The binder covers a mostly greasy stretch of its target, the RES domain-containing protein from Gammaproteobacteria. Two target helices lend leucines, a tyrosine, a cysteine and an asparagine to this surface, and the loops beside them add prolines and exposed backbone. The binder is a 77-residue minibinder that meets this surface with its second and third helices.

Target sequence: MICYRIAPKKHNDISSALTGLGGLYAMGRWHFIGKPVVYTASSRSLAMLERLVNDTTDILSTNLSVTTIQIPDDLRIKRLVASELPIAWDDHPYINDTQAIGSHWLNSLESAVLQVPSSLCHDEYNFLINPAHPDCNQIKCIDSKDFFYPNRLAIKL

Starting binder, the first parent: QKEKFEKIKKKLEKLLEKLKKKYKNDKKLQEIIDFYENILKNLAFIVKNRGDKFSDDVFDEIIEILEYNLEELKQFQ

Here is the predicted structure of the unmutated complex.
């Protein structure tokens, strides 16, 4: 299957997109600060939207790239469904319960990939990749392209 | 590259242990020391599990992070 990541170009090329080293310095919905983890989206449009709502308006002028990530179809994916998640799982700011779920998954090495519902688009998904999992060797960044938000979006924001 | 990682890991472990003892009663500095220790532990975990598959560029980035952290921590000696 294919998923997408939009990130600053410097750390989002074919060789570096799957290291998750940004998780060392920032928490996310599904990890405590200090955990290497890669966040991806099921579509480029979802990835675009997620950066817009979580980043400052400086993101519109930032040198970004979009990476295309291939996850083999036979790879184990742990799947979380919204009905099994804590109340307020999709709130902002992030809640400890979702960060604990994701951090436990990272530490357990249960799977290389965790599918979670998107907090922005409830019928769409984010795929978290654990860079520490041995099966991550089968996951490939197959393309990396320069990305800029459309000028029409910058005018409206 | 793996050898450079192990060398700097040992330097950081030794310094972190020393600083934890020195600032045992300073909650603010203990939080800072814990932050750096957590980074080292999580990077060591990745290297243990996937280090054989990392390119030299990925190892260089990890080593640069740890070298920077070592220099930051030396200011507390």
């Amino acid at each position: 299957m294919i998923c997408y990541r939009i990130a600053p170009k410097k750390h989002n090329d074919i060789s570096s997109a799957l290291t998750g080293l940004g998780g060392l310095y920032a928490m996310g919905r599904w990890h405590f600060i200090g955990k290497p983890v890669v966040y991806t989206a099921s579509s480029r449009s979802l990835a675009m939207l997620e950066r817009l709502v979580n980043d400052t308006t400086d993101i519109l002028s930032t040198n970004l790239s979009v990476t295309t990530i291939q996850i083999p179809d036979d790879l184990r994916i742990k799947r979380l469904v919204a009905s099994e998640l804590p109340i307020a799982w999709d709130d902002h700011p992030y809640i400890n319960d979702t960060q604990a779920i994701g951090s436990h998954w990272l530490n357990s090495l249960e799977s290389a990939v965790l599918q979670v519902p998107s907090s922005l688009c409830h019928d769409e998904y984010n795929f978290l990749i654990n860079p520490a999992h041995p099966d991550c060797n089968q996951i490939k960044c197959i393309d990396s392209k320069d990305f800029f938000y459309p000028n029409r979006l910058a005018i409206k924001l | 590259q793996k050898e450079k990682f192990e060398k700097i890991k040992k330097k950081l472990e030794k310094l972190l242990e020393k600083l934890k003892k020195k600032y045992k009663n300073d909650k603010k500095l203990q939080e800072i020391i814990d932050f750096y220790e957590n980074i080292l532990k999580n990077l060591a975990f990745i290297v243990k599990n996937r280090g054989d598959k990392f390119s030299d560029d990925v190892f260089d980035e990890i080593i640069e992070i740890l070298e920077y952290n070592l220099e930051e921590l030396k200011q507390f000696q």

On the binder's helix 2, F35 packs on the target's I33, I39 and L43 on its L24, and F45 and I46 on its loop residues around P131 and A132. N38, N42 and R50 hydrogen-bond to target backbone. On helix 3, V58 and E61 reach the target's T19, L21 and H11. Structures and binding effects alike are computed, not measured: each effect is read from how a structure prediction model judges the interface. Each variant is built on the parent, the best design so far, and replaces it only if predicted to bind better.

### Variant I39L/K53R

Both swaps are on helix 2. In the parent, I39 packs on the target's L24, and K53, further along, packs on its N137. As a variant of the parent, I39L/K53R is predicted to be a weaker binder of the target, so the parent stays. L39 touches both L24 and Y25, and R53 still packs on N137, but the binder's N42 loses its packing on the target's P36. The contacts do not clearly explain the drop, and the two swaps cannot be separated.

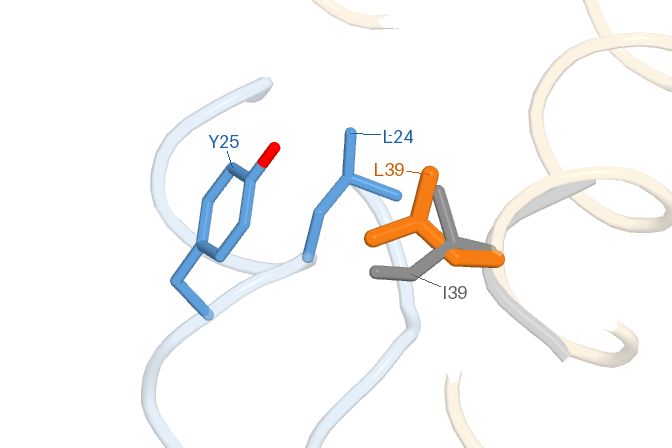
Close-up of I39L near the target's L24 and Y25, with the old side chain in gray, the new one in orange and the target's residues in blue. Dashes in these pictures mark polar contacts in a single prediction; only those that persist from model to model count as bonds in the text.

### Variant I65S

I65, on helix 3, makes only marginal contact with the target's L21, L24 and Y25. The I65S variant shows reduced predicted binding to the target, and the parent is kept. This happens despite new polar contacts: S65 and the binder's N69 both hydrogen-bond to Y25, and N49 to the backbone of A132. Probably the small polar serine gives up greasy surface that suits the leucines here.

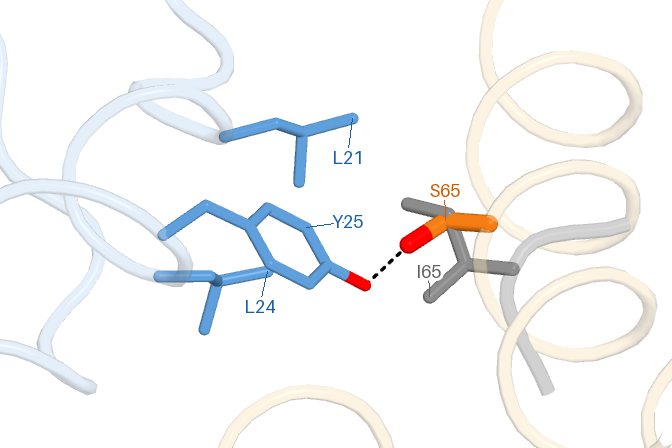
I65S beside the target's L21, L24 and Y25.

### Variant E61S

E61, also on helix 3, hydrogen-bonds to the target's H11 and packs on its L21. Applied to this binder, E61S is predicted to be neutral for binding the target, and the parent carries on unchanged. S61 only grazes L21 and no longer reaches H11. The hydrogen bond to H11 therefore seems to add little to the predicted binding.

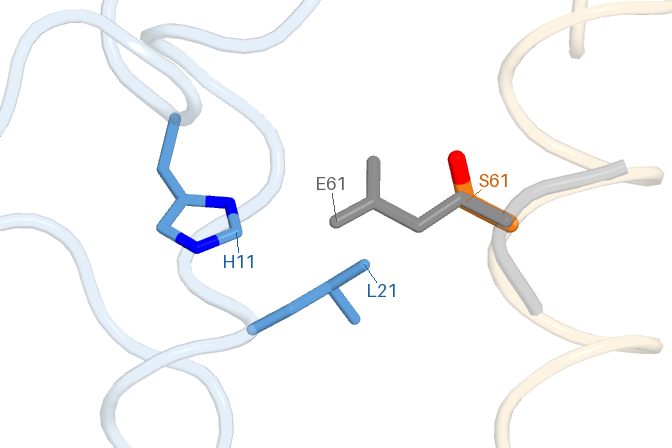
E61S with the target's H11 and L21.

### Variant R50Q/E61V

R50, on helix 2, hydrogen-bonds to the backbone of the target's P131 and to N137, and packs on A132, H133 and C136. E61 holds the contacts just described. As a variant of the parent, R50Q/E61V is predicted to be a much weaker binder of the target, and it is dropped. The model gives no reliable placement for this complex, so there are no new contacts to read. Glutamine is shorter than arginine and uncharged, which may leave the loop poorly held, but the pair does not show which swap does the harm.

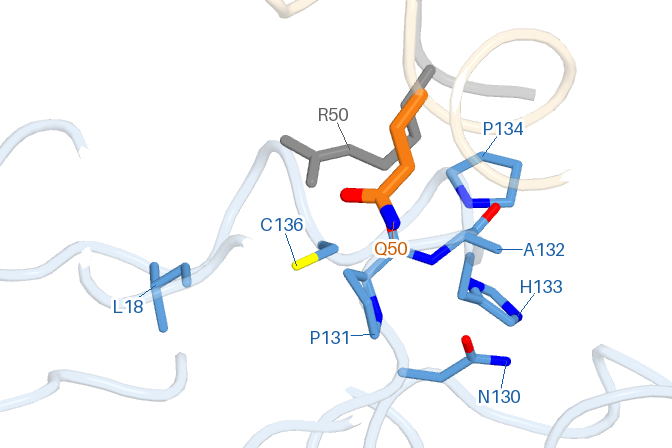
R50Q, laid onto the parent's pose, near the target's L18, N130, P131, A132, H133, P134 and C136.

### Variant R50L

Here R50 changes alone, from the same set of contacts with P131, A132, H133, C136 and N137. The R50L variant shows reduced predicted binding to the target, and the parent remains. L50 packs on the target's L18 and C136. The binder's N49 picks up hydrogen bonds to the backbone of P131, A132 and H133, while F35, N42 and F45 each lose a contact. Leucine cannot form arginine's hydrogen bonds, and N49 does not seem to make up for them.

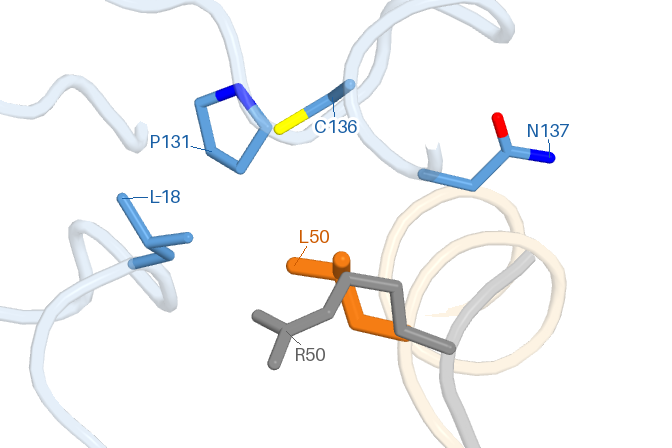
R50L in the variant's pose, with the old binder laid over it, near the target's L18, P131, C136 and N137.

### Variant F35E

F35 sits near the start of helix 2 and packs on the target's I33, a loop residue. Applied to this binder, F35E is predicted to be detrimental to binding the target, and the parent is kept. The model does not settle on a dependable pose. A charged side chain is likely a poor partner for a greasy isoleucine.

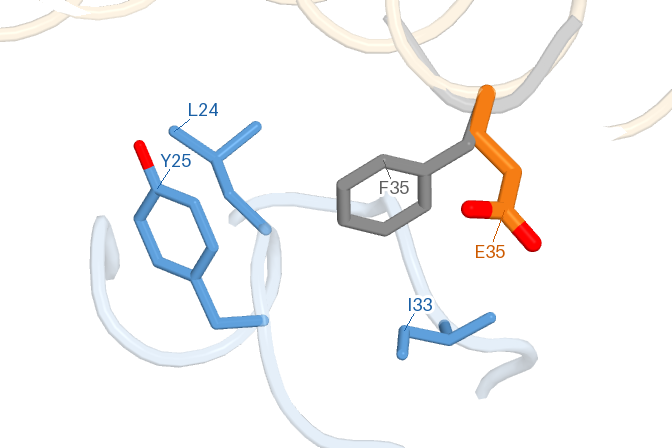
F35E near the target's L24, Y25 and I33.

### Variant F45Y

F45, mid-helix 2, packs on the target's L109 and A132. The swap adds a single hydroxyl to the ring. As a variant of the parent, F45Y is predicted to be a weaker binder of the target, and it is not carried forward. Y45 keeps both contacts, and N49 even gains a hydrogen bond to the backbone of A132, so the contacts do not explain the loss. One possibility is that the polar hydroxyl is unwelcome among nonpolar neighbors.

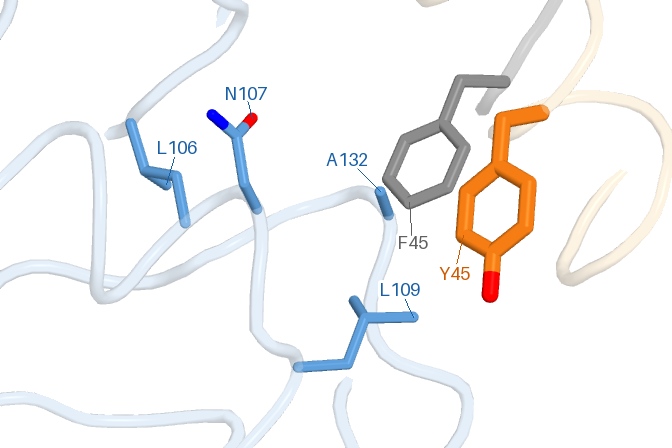
F45Y with the target's L106, N107, L109 and A132.

### Variant I39T/N42S

I39 packs on the target's L24. N42, one helical turn along, hydrogen-bonds to the backbone of G34 and packs on P36. The I39T/N42S variant shows reduced predicted binding to the target, leaving the parent in place. Neither new residue can be placed with confidence. Both replacements are smaller, so lost packing is a plausible cause, though the pair does not divide the blame.

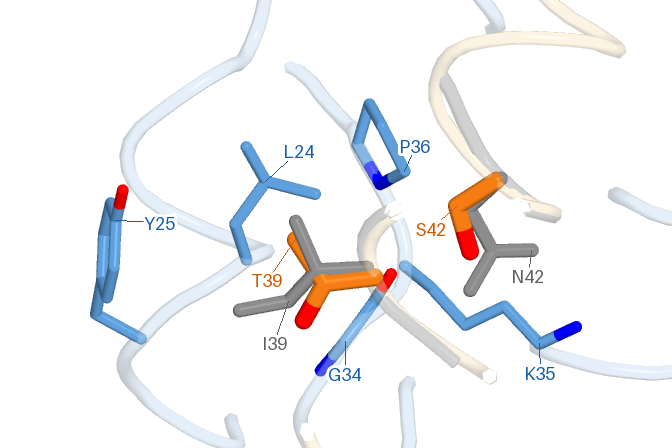
I39T and N42S, laid onto the parent's pose, with the target's L24, Y25, G34, K35 and P36.

### Variant I39F

I39 again starts from its packing on the target's L24, and now gives way to a larger, aromatic side chain. Applied to this binder, I39F is predicted to be strongly detrimental to binding the target, and the parent stays. The model offers no trustworthy pose. The likely reason is size: the ring may be too bulky for the space beside L24.

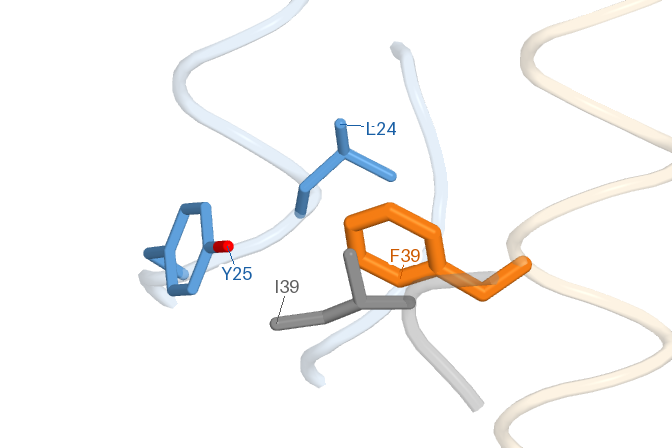
I39F near the target's L24 and Y25.

### Variant F35V

F35 packs on the target's I33, and this swap keeps the position greasy but makes it smaller. As a variant of the parent, F35V is predicted to be a weaker binder of the target, and the parent is retained. V35 makes no lasting contact with the target. Valine is probably too short to replace the phenylalanine ring.

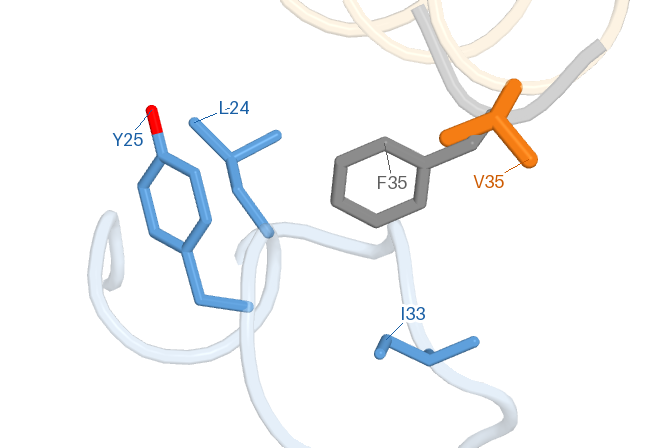
F35V with the target's L24, Y25 and I33.

### Variant K41E/I46V

K41, on helix 2, has no steady contact with the target. I46, on the same helix, packs on P36, P131 and A132. The K41E/I46V variant shows improved predicted binding to the target and becomes the new parent. E41 still touches nothing steadily, and V46 keeps P36 and A132 but not P131. Elsewhere, the binder's I65 now packs on L24, while N42 loses P36. The slimmer valine may fit the loop more easily, but the pair does not show which swap helps.

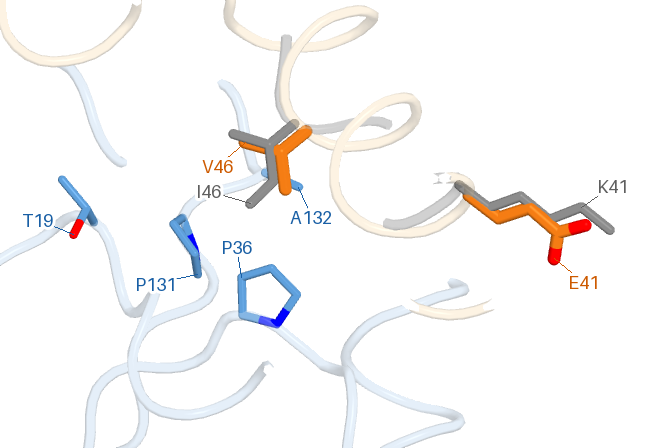
K41E and I46V near the target's T19, P36, P131 and A132.

### Variant I39T

In the new parent, I39 packs on both L24 and Y25 of the target. Here threonine is tried at this position alone. Applied to this binder, I39T is predicted to be detrimental to binding the target, so the parent stands. T39 still packs on L24 but loses Y25, and E61 loses its hydrogen bond to H11. Threonine is smaller and more polar than isoleucine, which probably weakens the packing.

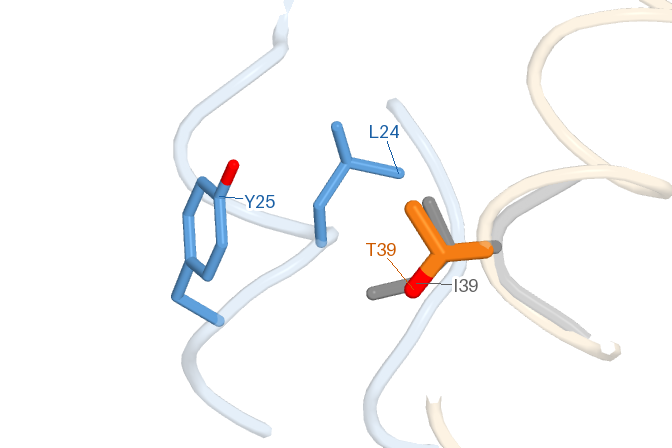
I39T beside the target's L24 and Y25.

### Variant R50W/E61R

In this parent, R50 hydrogen-bonds to the backbone of P131 and to N137, and packs on A132, H133, P134 and C136. E61 hydrogen-bonds to H11 and packs on L21. As a variant of the parent, R50W/E61R is predicted to be a far weaker binder of the target, and it is set aside. No pose is reliable enough to read contacts from. Tryptophan lacks arginine's charge and much of its capacity for hydrogen bonding, a likely handicap here, though E61R may contribute too.

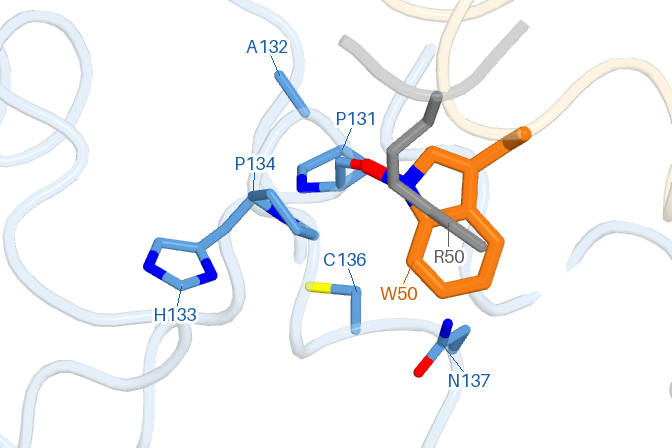
R50W with the target's P131, A132, H133, P134, C136 and N137.

### Variant N38T/I65K

N38, on helix 2, hydrogen-bonds to the backbone of the target's I33. I65, on helix 3, packs on L21 and L24. The N38T/I65K variant shows reduced predicted binding to the target, and the parent is kept. T38 has no steady contact, and K65 keeps L21 but loses L24. N42 also gives up its hydrogen bond to K35. The shorter threonine probably cannot replace asparagine's hydrogen bond, but the share owed to each swap is unknown.

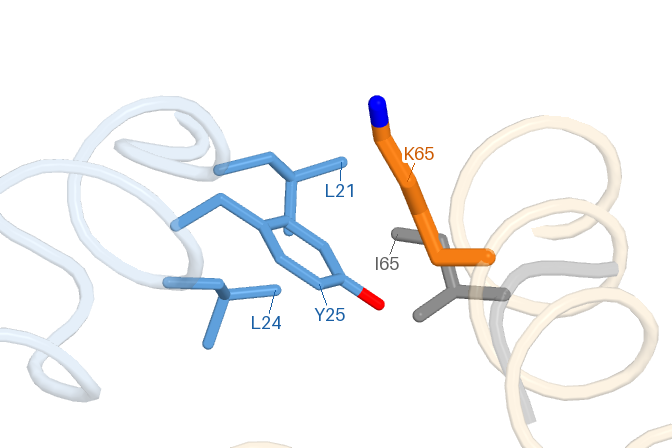
I65K near the target's L21, L24 and Y25.

### Variant F35M/N38Q

F35 packs on the target's I33, and N38 hydrogen-bonds to that residue's backbone. Applied to this binder, F35M/N38Q is predicted to be detrimental to binding the target, and the parent remains. M35 finds no steady partner, and Q38 only brushes I33. Methionine is greasy but not aromatic, so the flat ring may be what this spot needs. The pair leaves that open.

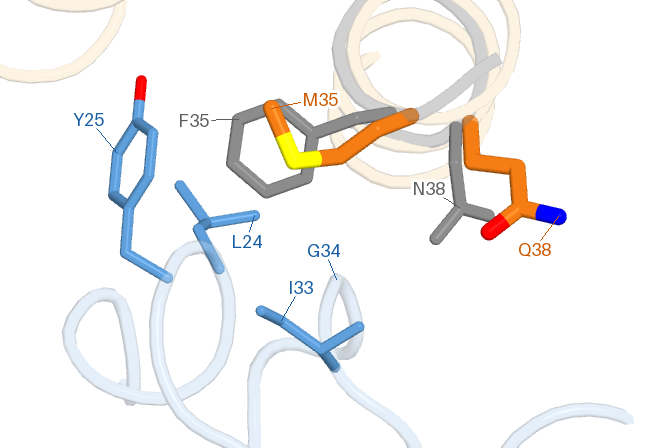
F35M and N38Q with the target's L24, Y25, I33 and G34.

### Variant N42D/R50K

N42 hydrogen-bonds to the backbone of G34 and to K35, and packs on both. R50 has the broad set of contacts around P131 and C136 already described. As a variant of the parent, N42D/R50K is predicted to be a much weaker binder of the target, and it goes no further. D42 forms a salt bridge with K35, and K50 hydrogen-bonds to the backbone of C136 and I139. But the whole pose shifts, and F35, N38 and F45 lose contacts with I33 and L109. Lysine keeps the charge but offers fewer hydrogen bonds than arginine, which may be part of the cause.

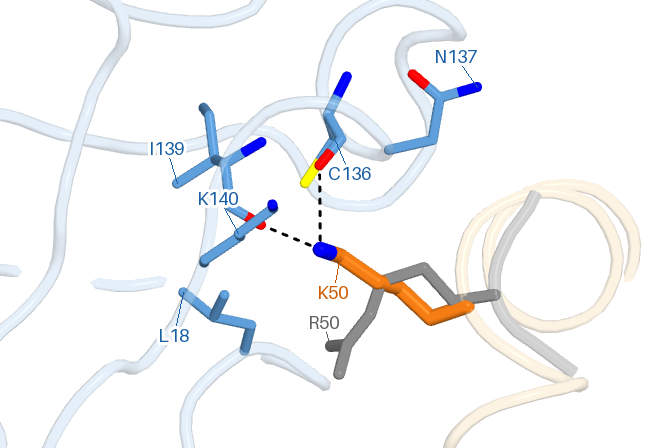
R50K in the variant's pose, with the old binder laid over it, near the target's L18, C136, N137, I139 and K140.

### Variant K53S

K53, near the end of helix 2, packs on the target's N137. The K53S variant shows improved predicted binding to the target and becomes the parent. S53 hydrogen-bonds to N137, while E61 loses its hydrogen bond to H11. A small, uncharged polar side chain may simply suit the polar asparagine better than lysine does.

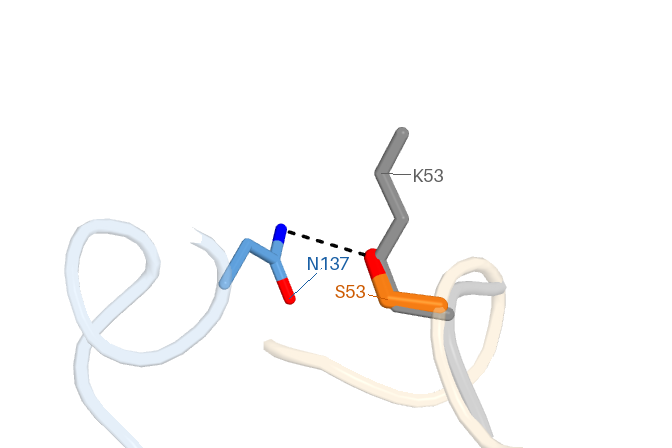
K53S with the target's N137.

### Variant S53Q/I65V

S53 hydrogen-bonds to the target's N137, and I65 packs on L21 and L24. Applied to this binder, S53Q/I65V is predicted to be beneficial for binding the target, and it replaces the parent. Q53 hydrogen-bonds to the backbone of P134 and packs on N137, and V65 packs on L24 and Y25. F35 and I39 also gain packing on Y25, while R50 loses its hydrogen bond to N137. The longer glutamine probably reaches more of the target than serine, but the two swaps are not tested apart.

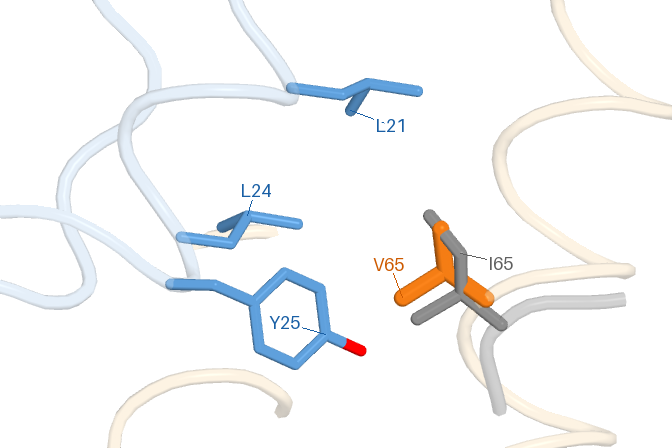
I65V near the target's L21, L24 and Y25.

### The best design

This last variant is the overall best, and is predicted to bind far better than the starting binder. It carries K41E, I46V, K53Q and I65V.

Final binder: QKEKFEKIKKKLEKLLEKLKKKYKNDKKLQEIIDFYENILENLAFVVKNRGDQFSDDVFDEIIEVLEYNLEELKQFQ

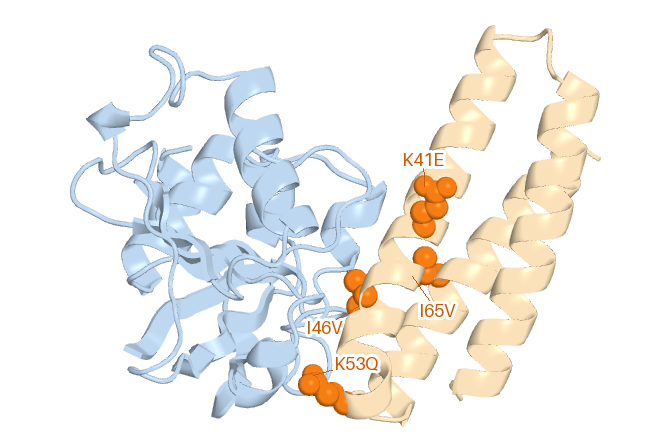
The whole final complex, with the target in pale blue, the binder in pale orange, and the side chains that differ from the start as orange spheres.

### What this target wants from a binder

The predictions favor a greasy helix face against the target's L24, Y25 and I33, with sizes closely matched. Position 35 favors phenylalanine: glutamate and valine each do worse alone, and methionine does worse in a pair. Position 39 favors isoleucine, since threonine is too small or too polar and phenylalanine appears too large. Leucine there is tested only alongside another swap. Position 65 favors a greasy side chain over serine, and valine belongs to a successful pair.

Around the target's P131 and A132, the predictions favor phenylalanine over tyrosine at 45, while valine at 46 is supported only together with K41E. Arginine at 50 looks central: leucine alone weakens predicted binding, and glutamine, tryptophan and lysine all appear in variants that fare far worse, though always with a second swap.

Asparagines at 38 and 42 hydrogen-bond to the backbone of I33 and G34, and every variant that changes them is predicted to be weaker, but never with that swap alone. At 53, near N137, an uncharged polar residue is favored: serine beats lysine, and glutamine is part of the best design. Position 61 seems forgiving, at least toward serine.

What to avoid, on these predictions, is charge facing I33, extra bulk beside L24, and the loss of arginine at 50. A new hydrogen bond or salt bridge is no guarantee of a gain, as I65S and N42D/R50K both show.